Interviewer: The target is a putative archaeal nucleotidyltransferase: MNASGSKISLADERRERAVEEFVKRATQRYGNRIRSVTLFGSVARGAAGEESEIDILVVIDEEDFRLRRKLIGLSFDILLETGGDLSVKVLSDRDFQARKTHSFLRNVLAEGAKLA

The starting nanobody, numbered sequentially like the target, is: EVQLVESGGGVVQPGGSLRLSCAASGFTSTIAPMAWYRQAAGIERELIASIDMVDNTNYVDSVKGRFTISRDNSENTMYLQMNSLRAEDTGLYYCARLNLGRPGYFYWGQGTLVTVSS

In silico complex, binder last:
């Protein structure tokens, strides 16, 4: 638990900027197609090291290979601009609903931090 | 240095209203998921309302329809409008902001006390 008045490390600042920028751009550009954006993995559990990538799950309304590529491409642009390494996974809502009780997504839903 | 400072607590009669504020400063990000938690005597701190980065909100059942969370990003301030207050709403109210760089963690304020008594 971080107290008010804490300093933010350079690694934390890099990740914070990257996450904020991803959510802003993704929702601005594709918001009508996005059902949710969730952080998960070691960063969401608070176990991240300085080199840890940030795992993001984006749930979109329906399967769309081109939109998937655009969302992943956005993570690359952000890496170059901020130094923050984002690992973006994209699922359709149908796949998300069908698999949400399976171990991977059950853990994402239990331990993740929902951003949008 | 990052800070969250709650204000607006006080003593109010049942049925009354209060508006809590949480002023954020020093954060690199301009927006992050935020929440209000409440702690009554002898009880663990509980989540009561949350707002995500695109202003989706969630509430626990006991406050739905009575409390409204909102945010003014231009002032880096989150609010909790509390209406139709009840004795069981008495407690210390905390502001929380998700640490986007370490999202298993929150930044916390010091709390503002709300007392609902006749």
């Amino acid at each position: 638990m971080n107290a008010s008045g804490s300093k933010i490390s350079l690694a934390d600042e890099r990740r914070e900027r990257a996450v904020e920028e991803f959510v802003k751009r993704a929702t601005q550009r594709y918001g009508n197609r996005i059902r949710s954006v969730t952080l998960f993995g070691s960063v969401a559990r608070g176990a991240a090291g300085e080199e840890s990538e940030i795992d993001i799950l984006v749930v979109i309304d329906e399967e769309d290979f081109r939109l998937r590529r655009k969302l992943i491409g956005l993570s690359f642009d952000i890496l170059l601009e901020t130094g923050g390494d984002l690992s973006v996974k994209v699922l359709s809502d149908r796949d998300f609903q069908a698999r949400k009780t399976h171990s991977f997504l059950r853990n994402v839903l239990a331990e993740g931090a929902k951003l949008a | 240095e990052v800070q969250l400072v709650e204000s607006g607590g006080g003593v109010v009669q049942p049925g009354g209203s209060l508006r809590l504020s949480c002023a954020a400063s020093g954060f690199t990000s301009t927006i992050a998921p935020m929440a209000w938690y409440r702690q009554a005597a002898g009880i663990e701190r509980e989540l009561i309302a949350s707002i995500d980065m695109v202003d989706n909100t969630n509430y626990v059942d006991s406050v739905k329809g009575r409390f409204t969370i909102s945010r003014d990003n231009s002032e880096n301030t989150m609010y909790l409008q509390m209406n139709s207050l009840r004795a069981e709403d008495t407690g210390l109210y905390y502001c929380a902001r998700l640490n986007l760089g370490r999202p298993g963690y929150f930044y916390w304020g010091q709390g503002t006390l709300v007392t609902v008594s006749s």

Designer: All the complexes are models, and the binding outcomes are predicted from them rather than measured.

Interviewer: The first step makes S29→N in the binder's CDR1 and D52→E in CDR2. S29 hydrogen-bonds to target E16 and touches E20, while D52 forms a salt bridge with target K114 and rests against L115 and A116. Would binding suffer?

Designer: Yes, predicted binding suffers, so the start remains the incumbent. N29 keeps only target E20, and E52 holds the salt bridge but loses target L115. The longer side chains may fit less neatly, though either could be responsible.

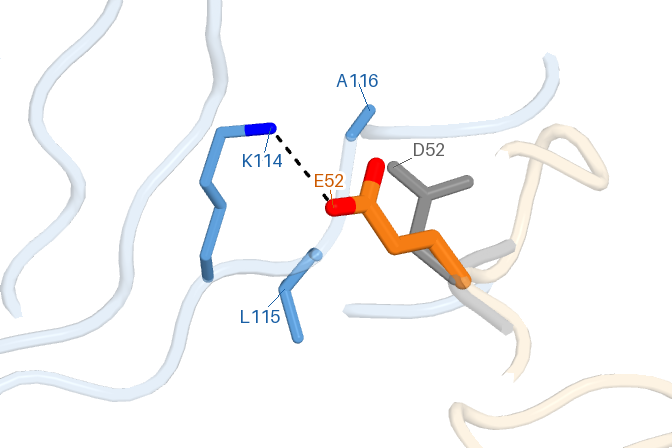
D52→E beside target K114, L115 and A116, with the old side chain gray, the new one orange and target residues blue. Dashes in these pictures mark polar contacts in a single prediction; some don't hold up in repeat predictions, and the text doesn't count them.

Interviewer: Suppose P33→D enters CDR1, with R102→N and F106→A in CDR3. P33 touches target L115, R102 pairs with target D12, and F106 bonds backbone to backbone with target N2. What would happen?

Designer: Binding would probably weaken greatly, so these are dropped. The model cannot place this variant reliably. Putting a charge beside a leucine and removing a salt bridge are both plausible costs.

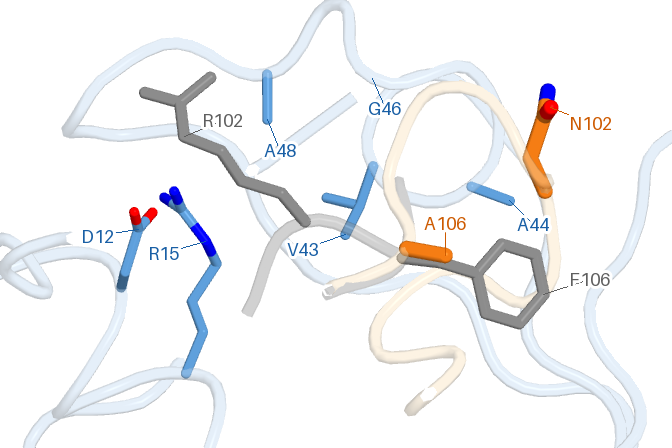
R102→N and F106→A laid onto the incumbent's pose, with target D12, R15, V43 and A44.

Interviewer: Which way does binding move with I31→D in CDR1 and G101→W and Y107→I in CDR3? I31 and G101 make backbone hydrogen bonds to target E20 and R15 respectively, and Y107 touches target N2.

Designer: Steeply downward in the prediction, and the incumbent stays. No trustworthy bound arrangement emerges. D31 might be repelled by target E20, and tryptophan may not fit where glycine sits.

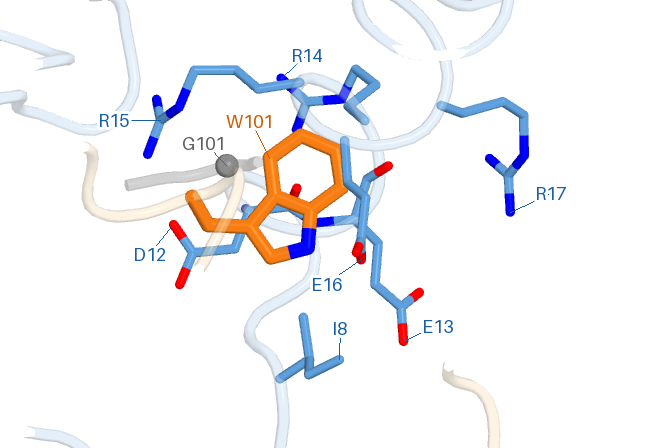
G101→W overlaid on the incumbent's pose, near target D12, R15 and E16.

Interviewer: What happens with Y107→H alone, changing the ring that lies against target N2?

Designer: Binding likely stays put, and tyrosine is retained. H107 only grazes target N2, and binder V2 loses its packing against target S6, suggesting those contacts contribute little here.

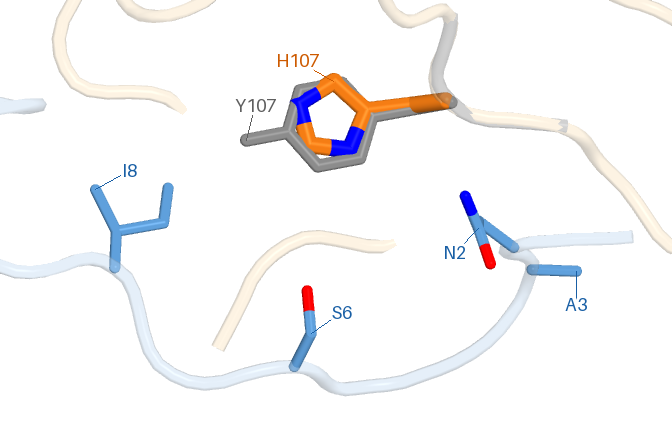
Y107→H with target N2, A3, S6 and I8.

Interviewer: Do M53→W in CDR2 and P103→V in CDR3 disrupt association? M53 nestles among target E20, V23 and L115, bonding to the L115 backbone. P103 sits against target L39, V43 and A44.

Designer: Yes, predicted association is badly disrupted, and neither is kept. With no dependable complex, I can only infer that tryptophan crowds a space suited to flexible methionine, or that the loop needs proline's rigidity.

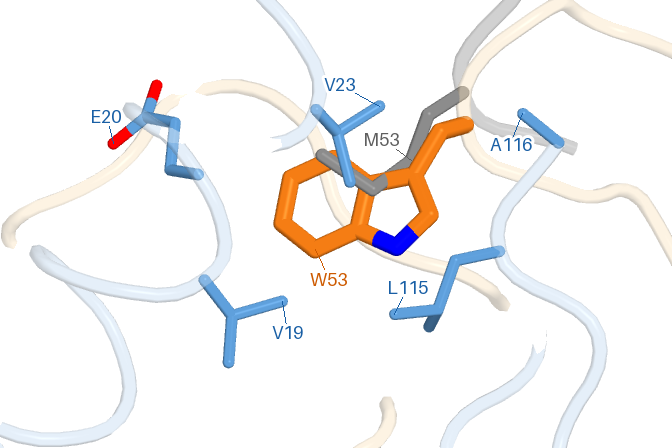
M53→W among target V19, E20, V23 and L115.

Interviewer: Next come T30→R and I31→R in CDR1, with F106→Y. T30 and I31 make backbone hydrogen bonds to target E20, T30 adds a side-chain bond, and F106 bonds to target N2's backbone. Would binding suffer?

Designer: No, it is predicted to improve, and this becomes the incumbent. R30 keeps the backbone bond, R31 only brushes target E20, and Y106 skims target A113. Binder S29 switches its hydrogen bond from target E16 to E20, while binder L100 gains a backbone bond to target E16. Positive charge might suit this acidic helix, but no single mutation can take the credit.

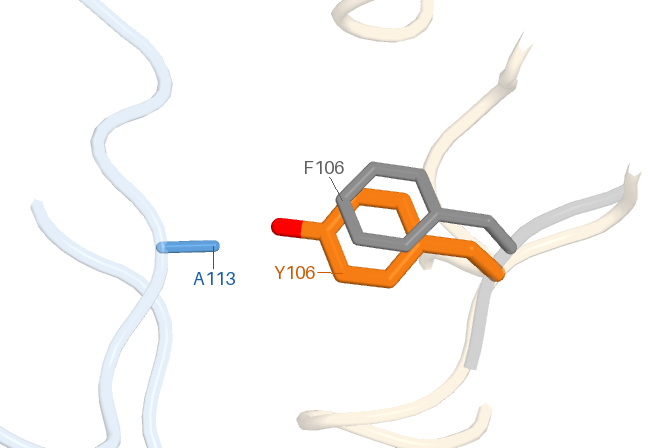
F106→Y beside target A113.

Interviewer: Suppose T28→S and P33→Q enter CDR1, with N99→Y in CDR3. T28 lightly touches target E13, R17 and E20, P33 meets target L115, and N99 grazes target D12, E16 and L39. What follows?

Designer: Binding would probably fall sharply, so the incumbent stands. The variant's placement is uncertain. Tyrosine may be too bulky at 99, or losing proline may unsettle CDR1.

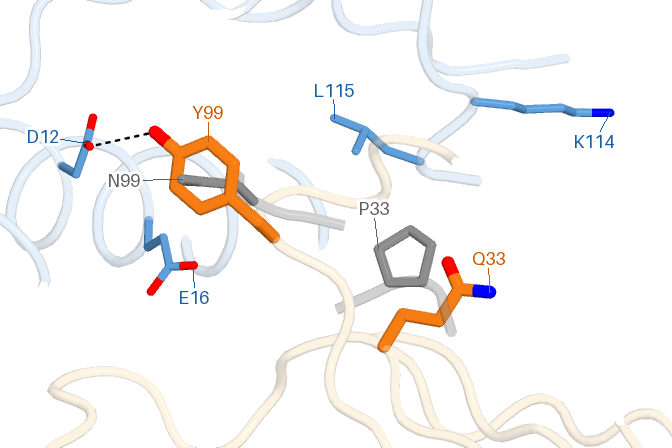
N99→Y and P33→Q with target D12, E16, K114 and L115.

Interviewer: Give me the direction for S29→I, N99→G and R102→K. S29 now hydrogen-bonds to target E20, N99 has those same light contacts, and R102 only just reaches target D12.

Designer: Far downward, as computed, and none carries forward. No convincing complex is available to inspect. Isoleucine cannot make serine's side-chain hydrogen bond, and glycine may loosen CDR3.

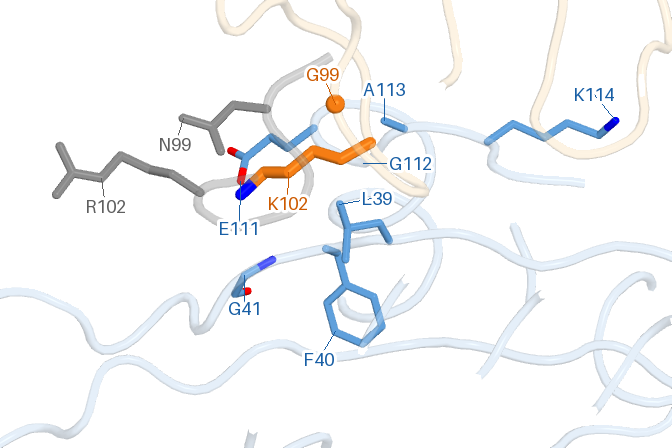
R102→K and N99→G laid onto the incumbent's pose, with target L39, F40, A113 and K114.

Interviewer: What happens with R30→T alone? R30 bonds through its backbone to target E20.

Designer: Binding likely holds level, and R30 stays. Threonine makes the same backbone bond, so the charge at 30 appears dispensable.

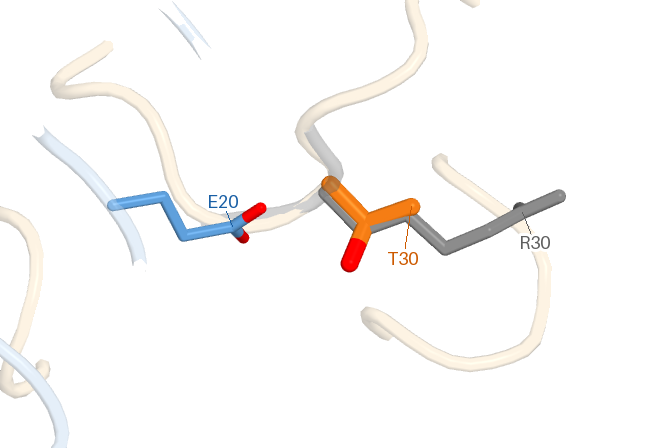
R30→T beside target E20.

Interviewer: Do D52→I and V54→I in CDR2 disrupt association? D52 pairs with target K114 and touches L115, while V54 leans on target T27 and A116.

Designer: Yes, severely in the prediction, so both are set aside. The binder has no reliable placement. Losing the salt bridge is a natural suspect, although extra bulk at 54 could also matter.

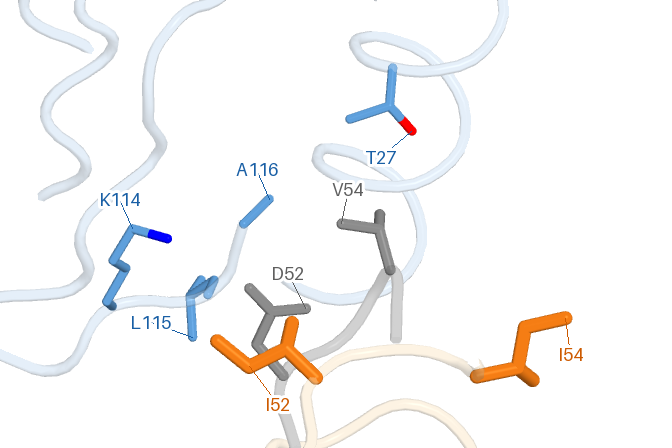
D52→I and V54→I overlaid on the incumbent's pose, with target T27, K114, L115 and A116.

Interviewer: In CDR3, L100 lies against target E16 and V19 and makes a backbone bond to E16. If L100→G were made, would binding suffer?

Designer: Yes, predicted binding suffers greatly, and leucine stays. G100 scarcely reaches target E16, and new contacts elsewhere, including binder M53 against target V19, don't compensate. Leucine probably supplies important hydrophobic packing against the helix.

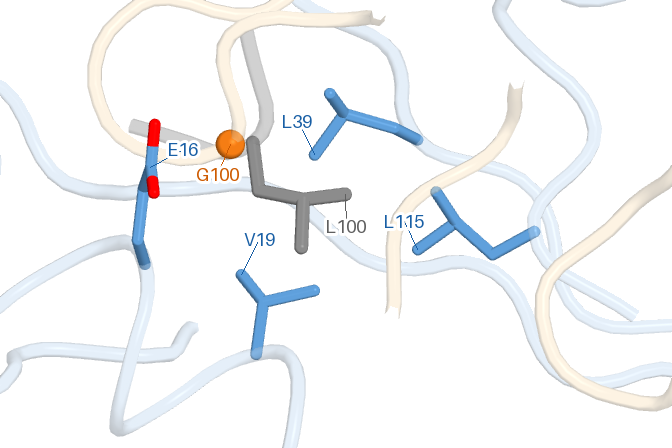
L100→G with target E16, V19, L39 and L115.

Interviewer: Suppose M53→Y comes with R97→N and Y106→W in CDR3. M53 still sits among target E20, V23 and L115, R97 forms a salt bridge with target E16, and Y106 brushes target A113. What would binding do?

Designer: It would probably weaken a great deal, leaving the incumbent in place. The modelled arrangement is unreliable. Both aromatic replacements at 53 accompany large losses, which hints at crowding, but neither is isolated, and this variant also gives up a salt bridge.

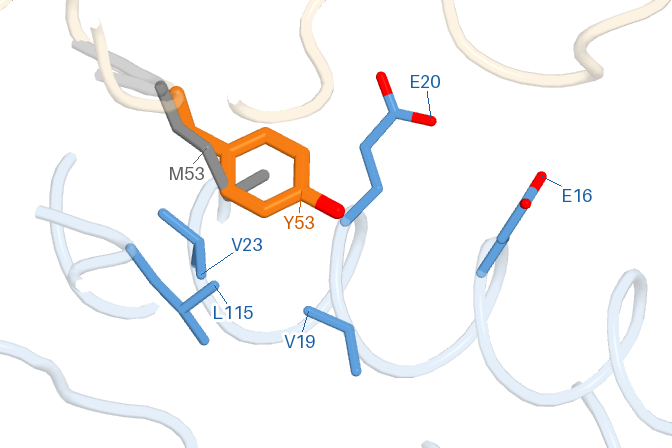
M53→Y among target V19, E20, V23 and L115.

Interviewer: Which direction for R30→S, at the residue whose backbone bonds to target E20?

Designer: No real change is predicted, so R30 remains. S30 has only a faint contact with target E20. Arginine, threonine and serine fare alike, suggesting a tolerant position.

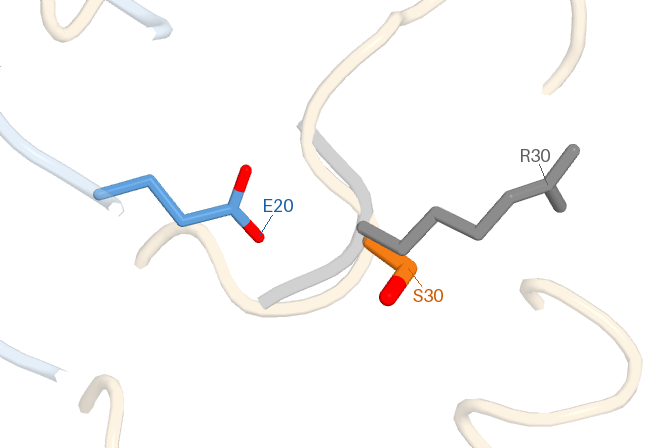
R30→S beside target E20.

Interviewer: What happens with D55→G in CDR2 and N99→S? D55 has no lasting target contact, and N99 grazes target D12, E16 and L39.

Designer: Binding likely goes up, and both join the incumbent. G55 also lacks a steady contact, and S99 lightly touches target E16 and L39. Binder Y107 gains packing against target S6, while framework W108 loses a backbone bond to target S4. These contacts don't clearly explain the gain, though smaller residues might let the loops settle more easily.

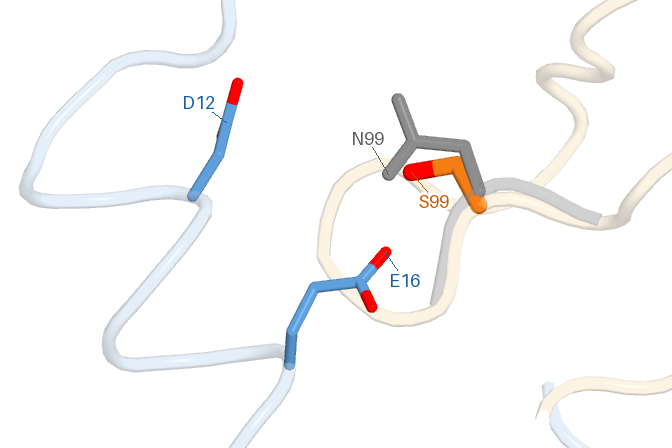
N99→S with target D12 and E16.

Interviewer: R31 barely reaches target E20. Does R31→I disrupt association?

Designer: No, predicted association is promoted, making this the incumbent. I31 regains the backbone bond to target E20, binder S29 moves its hydrogen bond back to target E16, and binder T28 shifts from target E13 to R17. Isoleucine probably seats CDR1 better, which argues against charge at 31 explaining the earlier gain.

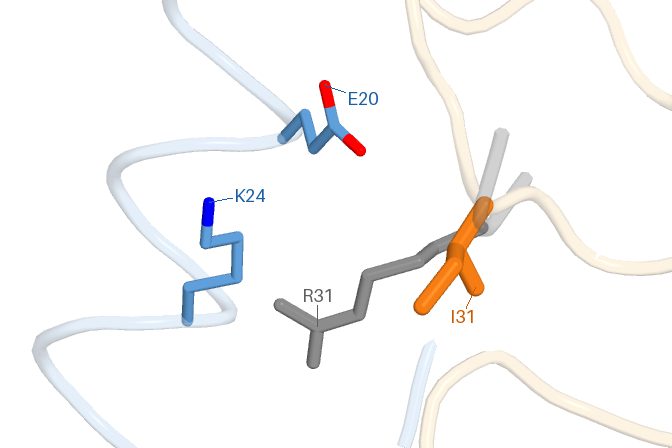
R31→I with target E20 and K24.

Interviewer: Would binding suffer with L100→Y, G101→V and Y106→F? L100 covers target E16, V19 and E20, G101 makes backbone bonds to target R15 and E16, and Y106 skims target N2 and A113.

Designer: Yes, heavily, according to the prediction, so none is kept. Y100 still touches target E16 and V19 but loses its backbone bond to E16. V101 trades its bonds for contact with target D12, and binder R102 and P103 lose packing against target D12 and I54 respectively. Added bulk may distort this turn.

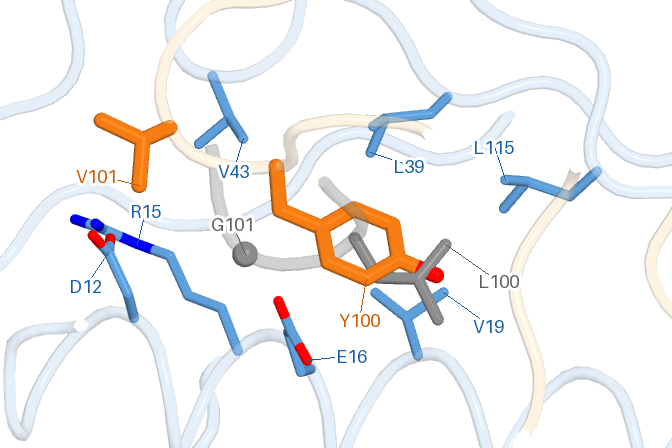
L100→Y and G101→V with target D12, R15, E16 and V19.

Interviewer: Suppose I31→H and Y107→Q are introduced. I31 has its backbone bond to target E20, and Y107 now rests on target S6 and I8. What would happen?

Designer: Binding would probably weaken sharply, and the incumbent holds. H31 adds a side-chain hydrogen bond to target E20, but Q107 merely grazes target N2, and binder G101 loses its bond to target E16. Since histidine is tolerated at 107 in an earlier step, losing the ring may matter, though H31 could share the blame.

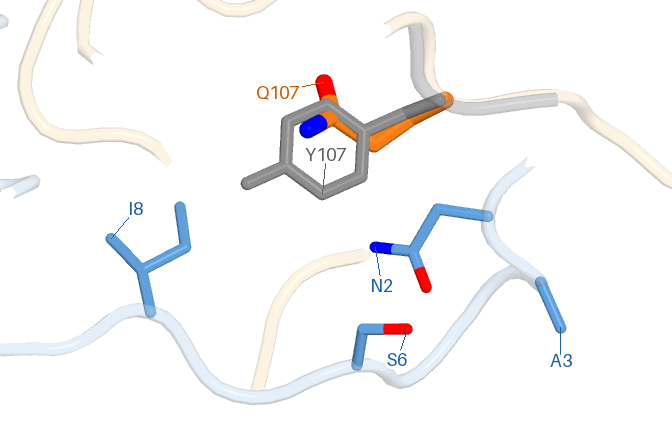
Y107→Q with target N2, A3, S6 and I8.

Interviewer: Which design ranks best overall?

Designer: The one carrying T30→R, D55→G, N99→S and F106→Y, which is predicted to bind far better than the start: EVQLVESGGGVVQPGGSLRLSCAASGFTSRIAPMAWYRQAAGIERELIASIDMVGNTNYVDSVKGRFTISRDNSENTMYLQMNSLRAEDTGLYYCARLSLGRPGYYYWGQGTLVTVSS

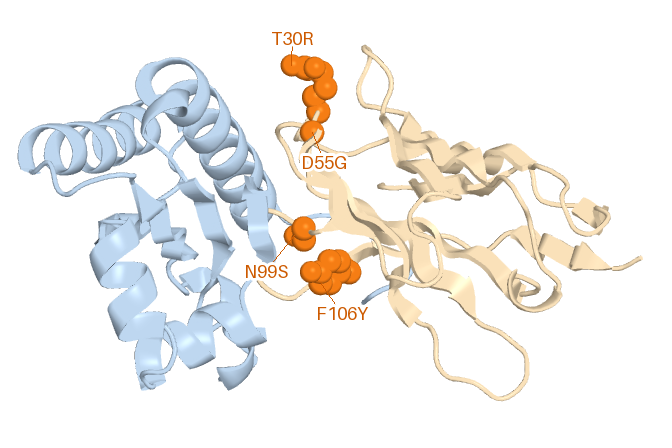
The whole final complex, with the target pale blue, the binder pale orange and side chains that differ from the start as orange spheres.

Interviewer: What does this target want from a binder?

Designer: The predictions favor hydrophobic side chains of moderate size: L100 against target V19, M53 between target V23 and L115, and P103 against target L39 and V43. Around them, they favor D52 opposite target K114, and R97 and R102 opposite target E16 and D12. CDR1 does best with a small hydrogen-bonding residue at 29, proline at 33, and isoleucine rather than arginine at 31, while 30 is permissive. A ring at 107 appears to suit the target's N-terminal loop, which framework V2 and W108 hold through backbone bonds.

They also favor small residues at 55, 99 and 101, and argue against stripping the side chain from 100, putting aromatics at 53 or 99 to 101, or removing the salt bridges. The preferences for L100 and I31 rest on single mutations, while most others are inferred from combined changes and are less certain.